# A minibinder on the strand edge of a Gp37/Gp68 family protein

The surface covered by this binder consisted of an exposed β-strand, a neighbouring helix and the loops around them. It belonged to a phage Gp37/Gp68 family protein from bacteria, and the binder was a miniprotein of 73 residues. All structures and all effects of sequence changes were computed, not measured.

Target sequence: MADSTQIEWTDSTWNPVTGCTKITAGCDFCYAERFSERFRGVPGHPFEQGFDLTLRPKRLDQPLHWREPRRIFVNSMSDLFHKEVPVSFIDTVFDTMENASWHTYQVLTKRSSLMARYLRNRYGTKLAPPHIWLGVSIEDAKNAVRLKHLKAAQAATKFVSFEPLIGPVGDVDLEGDLLP

Starting binder: MINSLIVILKFSPGMKWSDRFLRSILRLPAAVRRGELDRVPLPPGLRRRVHLDPSRNEAVIDIPDDDDDRRRR

Co-folded model of the target and the binder:
């Protein structure tokens, strides 16, 4: 659980949305989907609805109950900007982050074009405030388009998350060679 | 849950992200891991604005406003 994982990287995780569809799995979700679909229809099981995208409205006020400032990772169980997440639900998530302003929120997505569109619609000529970080996952140079969308995003604080850090990132058109 | 290196881009409203800048961003993870961030070719002025925080697995890059007077020093 996010609160029980007081390690040096992330203070808390907040997941107002869980699950995804097969078409939105940017990483290797095929096994998770197959596993969770076996529990479809099992009463009380967390995957009773299989791997279907699931809104968790009872979690929407969770940051308000965390009275000490935290760094909150949003959303490790899904992508907030999935097409099937209603804009009104995303609005409520952002309303919470603006209201519980003593936290820092790290909102990470692989759906960078949808994120940029959402921010443009919500903020117009303004920016998401600096305690709400908007970021994109970069796995290799093929994800350069996500940086283009992040560049256009209406956010005061922008970030990039590199995961996994396994491949040689220095091979992507930086032939000026870093000497080890 | 896998933690990753977070590179924070302190945004100024007039900021321009060149292809060279974006490619420099892609080199940061390996350079940080090897302790070689000062060797990544960054656009002029940005090297002075990179701050590492290993305890948080973060690198902060302050991207300056379009302040030409300060760039001529």

In the starting model, binder Leu5, Val7, Leu9 and Phe11 made backbone hydrogen bonds to target Phe162, Val160, Lys158 and Ala156, respectively. The binder's first helix and its loop residue Trp17 lay against the target alongside this strand pairing. Each mutant was built from, and compared with, the best design so far, called the parent.

## The binder's helix and outlying loops

L28Y+E36W changed a helix leucine that grazed target Phe162 and a loop glutamate with no stable target contact. Predicted binding was far lower. The mutant could not be placed reliably on the target, so neither change could be singled out.

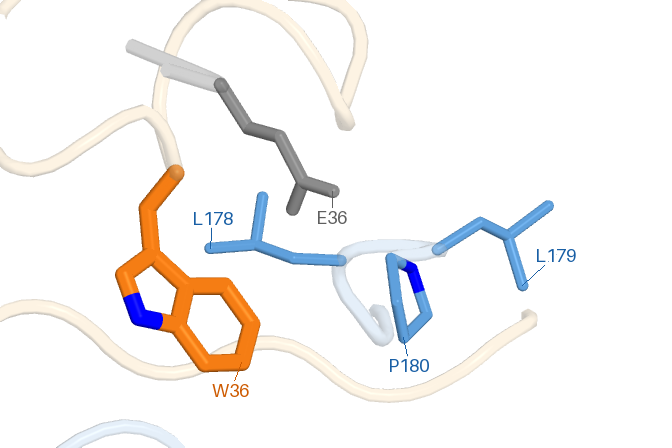
E36W is shown near target Leu178, Leu179 and Pro180, with the mutant laid onto the parent's pose, the old side chain gray, the new one orange and target residues blue. Only one of the repeated predictions is pictured each time, with dashes for its possible hydrogen bonds; the text follows the consensus of the predictions, so the two can differ.

L42F enlarged a loop residue that made no lasting contact with the target. Calculations indicated that it favored complex formation, and it became the parent. Phe42 also stayed off the target, but the pose shifted and binder Leu26 left target Ile138. The contacts did not explain the gain.

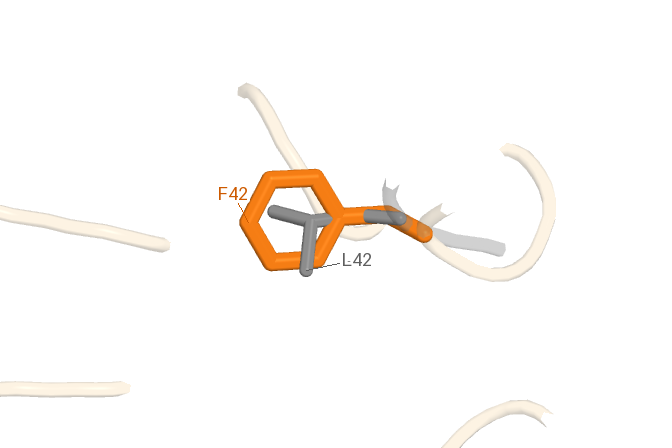
L42F is shown, with no target residue near enough to draw.

I25F replaced a helix residue that lightly touched target Val160 and Phe162. It amounted to a predicted downgrade in binding. Phe25 pressed against both residues and target Leu147, while binder Trp17 lost target Lys158. The larger ring may have gained local contact at the expense of the fit nearby.

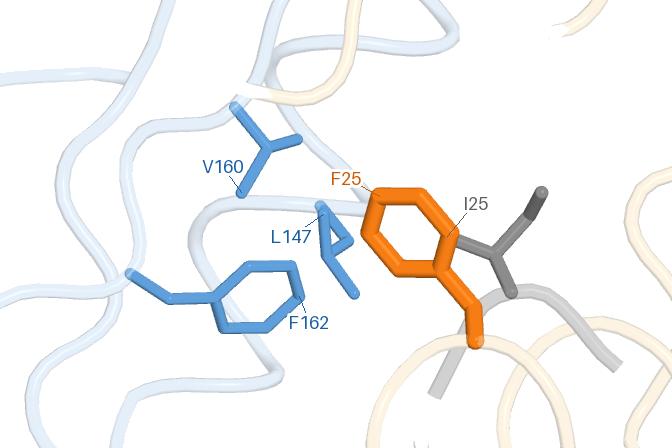
I25F is shown with target Leu147, Val160 and Phe162.

## The paired strand and its neighbours

F11H+L22S changed two binder residues that rested on target Lys158 and Leu147, respectively. For modelled binding, the pair was severely detrimental. No dependable pose emerged. Both changes made hydrophobic contact residues more polar, which plausibly weakened the interface.

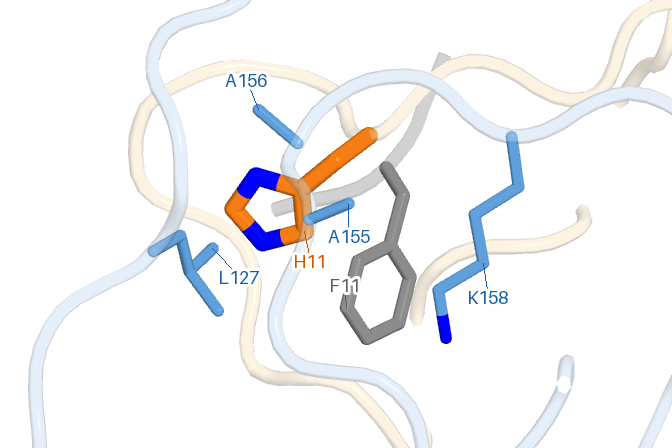
F11H is shown with target Leu127, Ala155, Ala156 and Lys158.

F11Q alone replaced the ring lying against target Lys158. Expected binding fell sharply. Gln11 formed a hydrogen bond to that lysine, and binder Pro29 lost target Phe162. Lysine has a long hydrocarbon stem, and in this setting a hydrogen bond may have been poor compensation for uncovering it.

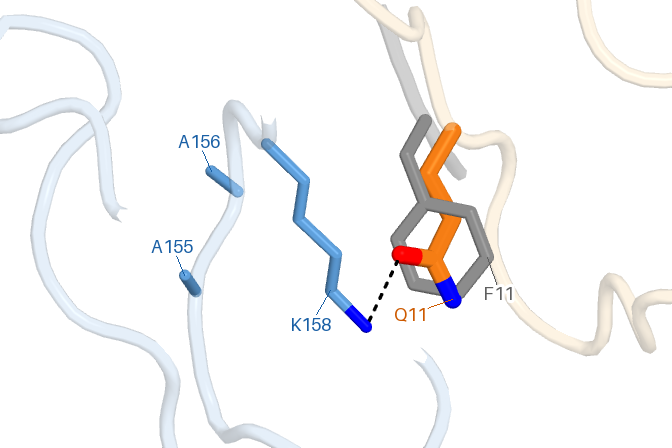
F11Q is shown with target Ala155, Ala156 and Lys158.

I8M+L22Q altered a strand residue touching target Trp133 and the helix leucine touching target Leu147. The calculations indicated that it strongly disfavored the complex. Met8 reached target Trp9, Gln106, Trp133 and Phe159, while Gln22 stayed on Leu147 and binder Ser4 lost its hydrogen bond to target Trp9. A polar amide against leucine may have been costly, but the flexible methionine could also have contributed.

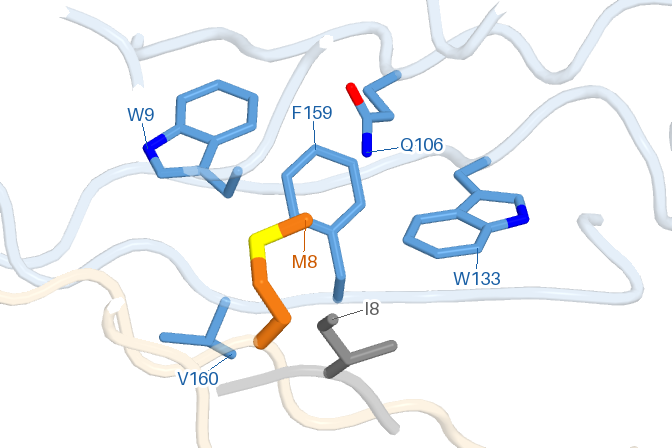
I8M is shown with target Trp9, Gln106, Trp133, Phe159 and Val160, with the parent laid onto the new pose.

I6T+F11Q changed the strand isoleucine lying on target Trp9 and Phe159, together with the ring on target Lys158. The pair was a predicted upgrade to binding and became the parent. Thr6 kept only Phe159, Gln11 brushed target Ala156, and binder Ser4 again lost its bond to target Trp9.

Because F11Q alone had fared badly in the same parent, I6T made the difference, at least alongside Gln11. Threonine keeps the β-branching that suits a strand, and its smaller size may have eased the fit, although the contacts did not establish this.

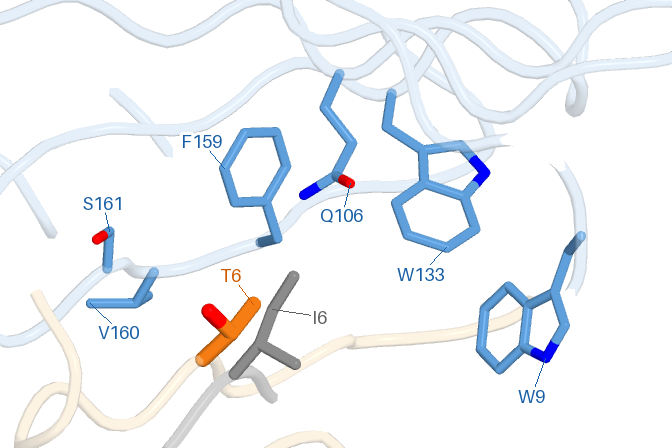
I6T is shown with target Trp9, Gln106, Trp133, Phe159, Val160 and Ser161.

## The charged patch at target Asp11 and Arg71

R56D reversed the charge of a binder loop arginine that formed a salt bridge with target Asp11 and lay against the similarly charged target Arg71. It was highly detrimental to computed binding. Asp56 held no steady contact, and binder Thr6 lost target Phe159. Any relief from repulsion was apparently outweighed by the lost bridge and packing.

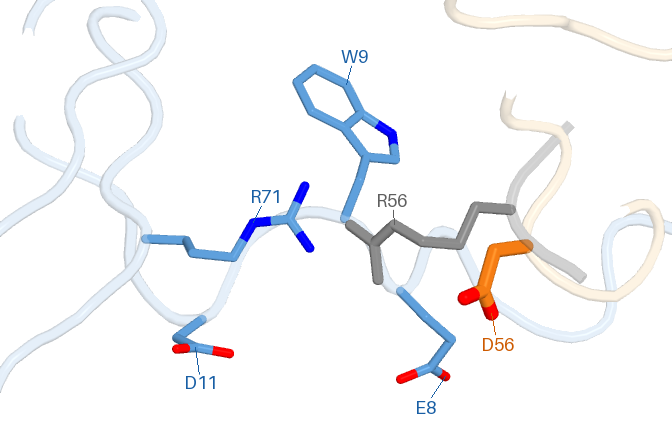
R56D is shown with target Glu8, Trp9, Asp11 and Arg71.

S4G+R56E put a longer acid in place of the same arginine and removed a strand side chain touching target Glu163. Predicted binding was much lower. Glu56 did bridge to target Arg71, while Gly4 only skimmed target Phe162 and Glu163. Both acids at position 56 gave up target Asp11, suggesting that it was the more valuable partner, though glycine may also have loosened the strand.

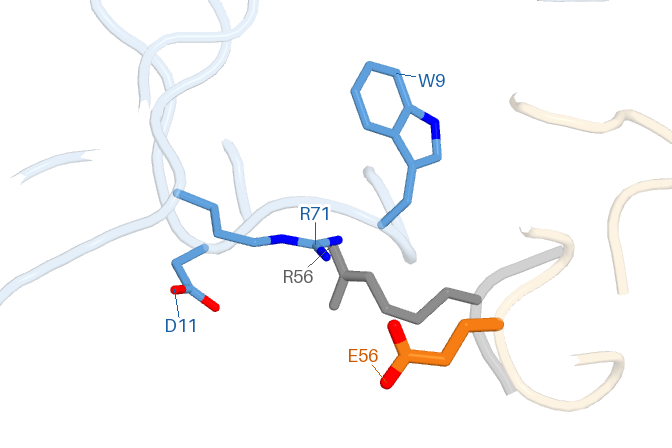
R56E is shown with target Trp9, Asp11 and Arg71.

## The ends of the strand and the surrounding loops

I2L+R49Y changed two binder loop residues, neither in regular contact with the target. The calculations showed it favoring complex formation, and it became the parent. Leu2 just reached target Pro164, and Tyr49 found no steady partner. Binder Asn3 gained a hydrogen bond to target Ser161 and binder Ser4 a backbone bond to target Phe162, although binder Leu5 lost its packing there. Longer strand pairing may explain the gain, but neither change was tested alone.

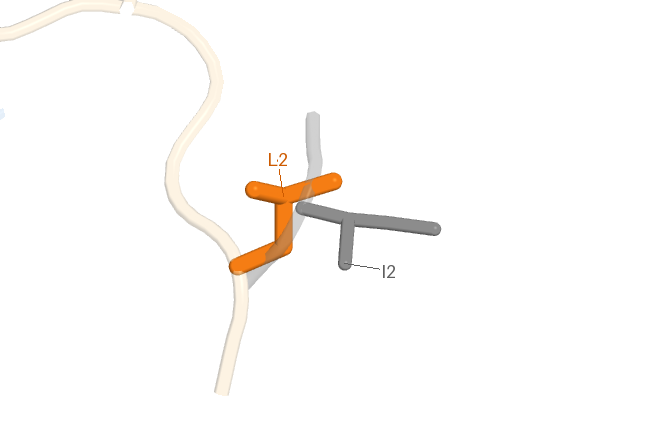
I2L is shown, with no target residue close enough to draw.

W17I+S55R replaced a loop serine without stable contacts and a tryptophan that covered target Leu150, Lys151 and Lys158, with a backbone hydrogen bond to Lys151. It was a large downgrade to modelled binding. Ile17 kept that bond but packed only against Lys158, while Arg55 bonded to target Gln6. Binder Asp19 and Leu22 gained contacts with target Lys151, apparently without making up for the broad indole ring.

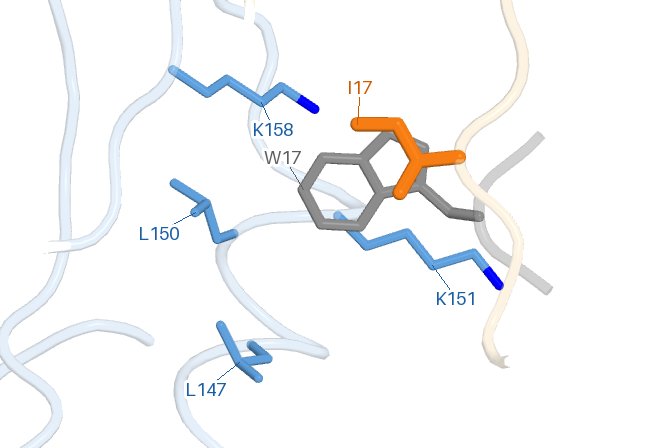
W17I is shown with target Leu147, Leu150, Lys151 and Lys158.

K10R exchanged a strand lysine that grazed target Ala156 and Thr157. For predicted binding it was about neutral, and the parent stayed. Arg10 made the same faint contacts, as might be expected when both charge and flexibility are retained.

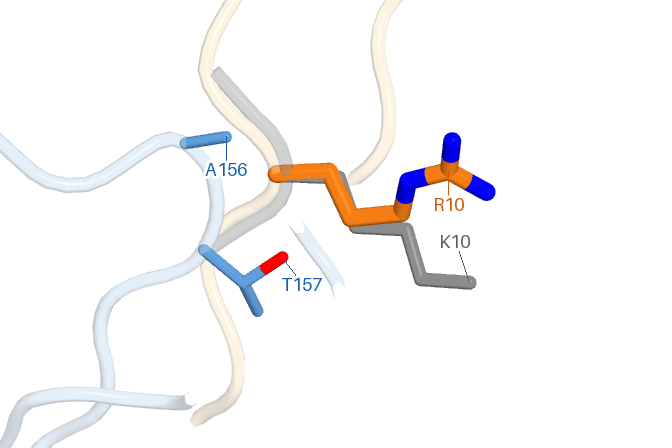
K10R is shown with target Ala156 and Thr157.

W17I+H51R again removed the tryptophan from target Leu150, Lys151 and Lys158, and also changed a second-strand histidine with no lasting target contact. Computed binding was far lower. Ile17 held only Lys151, which binder Asp19 and Leu22 also engaged, and Arg51 found no stable partner. The shared loss of tryptophan was a likely contributor.

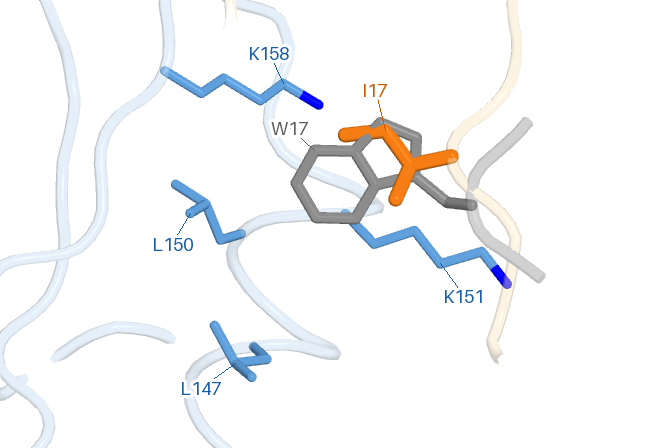
W17I, from W17I+H51R, is shown with target Leu147, Leu150, Lys151 and Lys158.

S55R alone changed the loop serine that lacked a steady target partner. Calculations indicated that it was roughly neutral toward complex formation, and it was not kept. Arg55 made no persistent contact this time, suggesting that its earlier bond to target Gln6 depended on context.

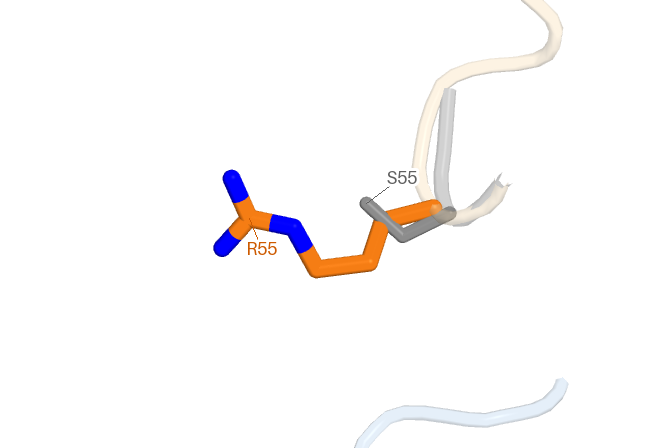
S55R is shown with the parent laid onto the new pose and no target residue near enough to draw.

N3R+R27K changed the asparagine bonded to target Ser161 and a helix arginine without stable target contacts. It was essentially a neutral change for expected binding and was not carried forward. Arg3 brushed target Phe162 and Pro164. Binder Ser4 lost its backbone bond and binder Arg56 its packing against target Arg71, while binder Leu5 and Leu26 settled against target Phe162 and Ala144, respectively. The gains and losses may have cancelled.

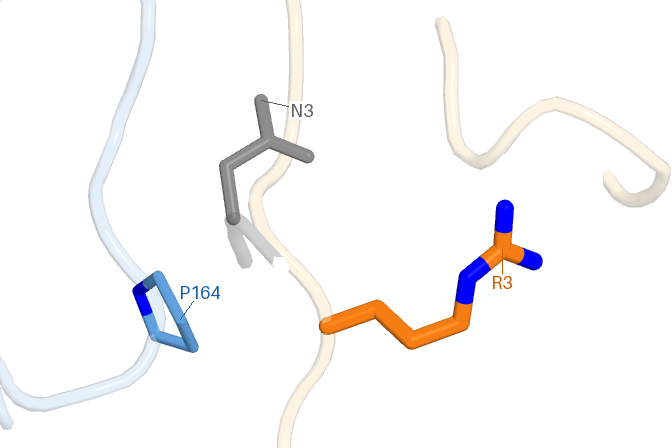
N3R is shown with target Pro164, with the parent laid onto the new pose.

W17I alone replaced the ring spanning target Leu150, Lys151 and Lys158. It was detrimental to predicted binding, though less so than either double mutant containing it. Ile17 touched only Lys158. Binder Asp19 and Leu22 again engaged target Lys151, but binder Asn3 and Ser4 lost their hydrogen bonds. In all three settings, isoleucine seemed too small to span this patch.

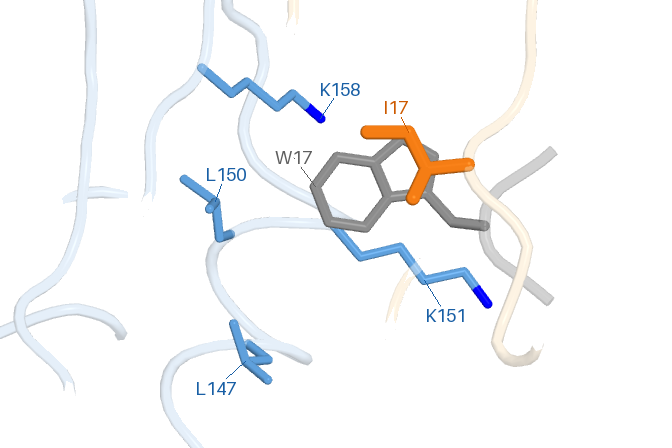
The single change W17I is shown with target Leu147, Leu150, Lys151 and Lys158.

## The whole interface

The best design carried I2L+I6T+F11Q+L42F+R49Y. Its predicted binding was far better than that of the starting binder, and its interface was modelled with confidence.

Final binder: MLNSLTVILKQSPGMKWSDRFLRSILRLPAAVRRGELDRVPFPPGLRRYVHLDPSRNEAVIDIPDDDDDRRRR

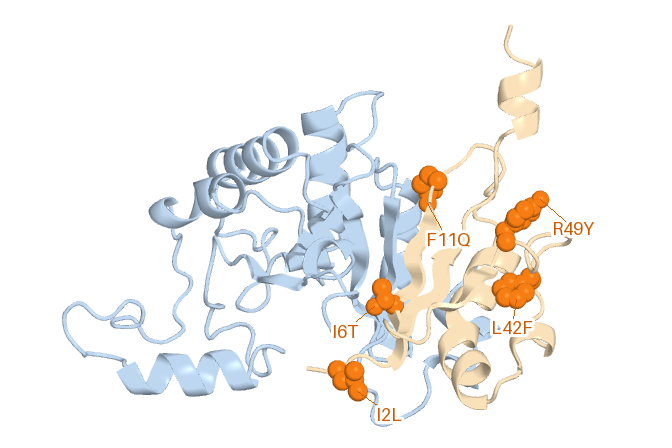
The final complex is shown with the target pale blue, the binder pale orange and the side chains that differ from the start as orange spheres.

The predictions favored a binder strand paired along target Ala156 to Phe162, with binder Val7 and Ile8 against target Phe162 and Trp133. Small, β-branched Thr6 suited target Phe159, and Gln11 was favored only in its company. Beside the strand, they favored broad, aromatic Trp17 over target Leu150, Lys151 and Lys158. The binder's helix presented aliphatic side chains, with Leu22 and Leu26 on target Leu147 and Ile25 and Pro29 on target Phe162. At the charged patch, the preferred design paired binder Arg56 with target Asp11 and binder Glu58 with target Arg71.

The predictions argued against isoleucine at binder position 17, phenylalanine at 25 and an acid at 56. Polar residues at 22 also looked unfavorable, although they were only tested alongside other changes.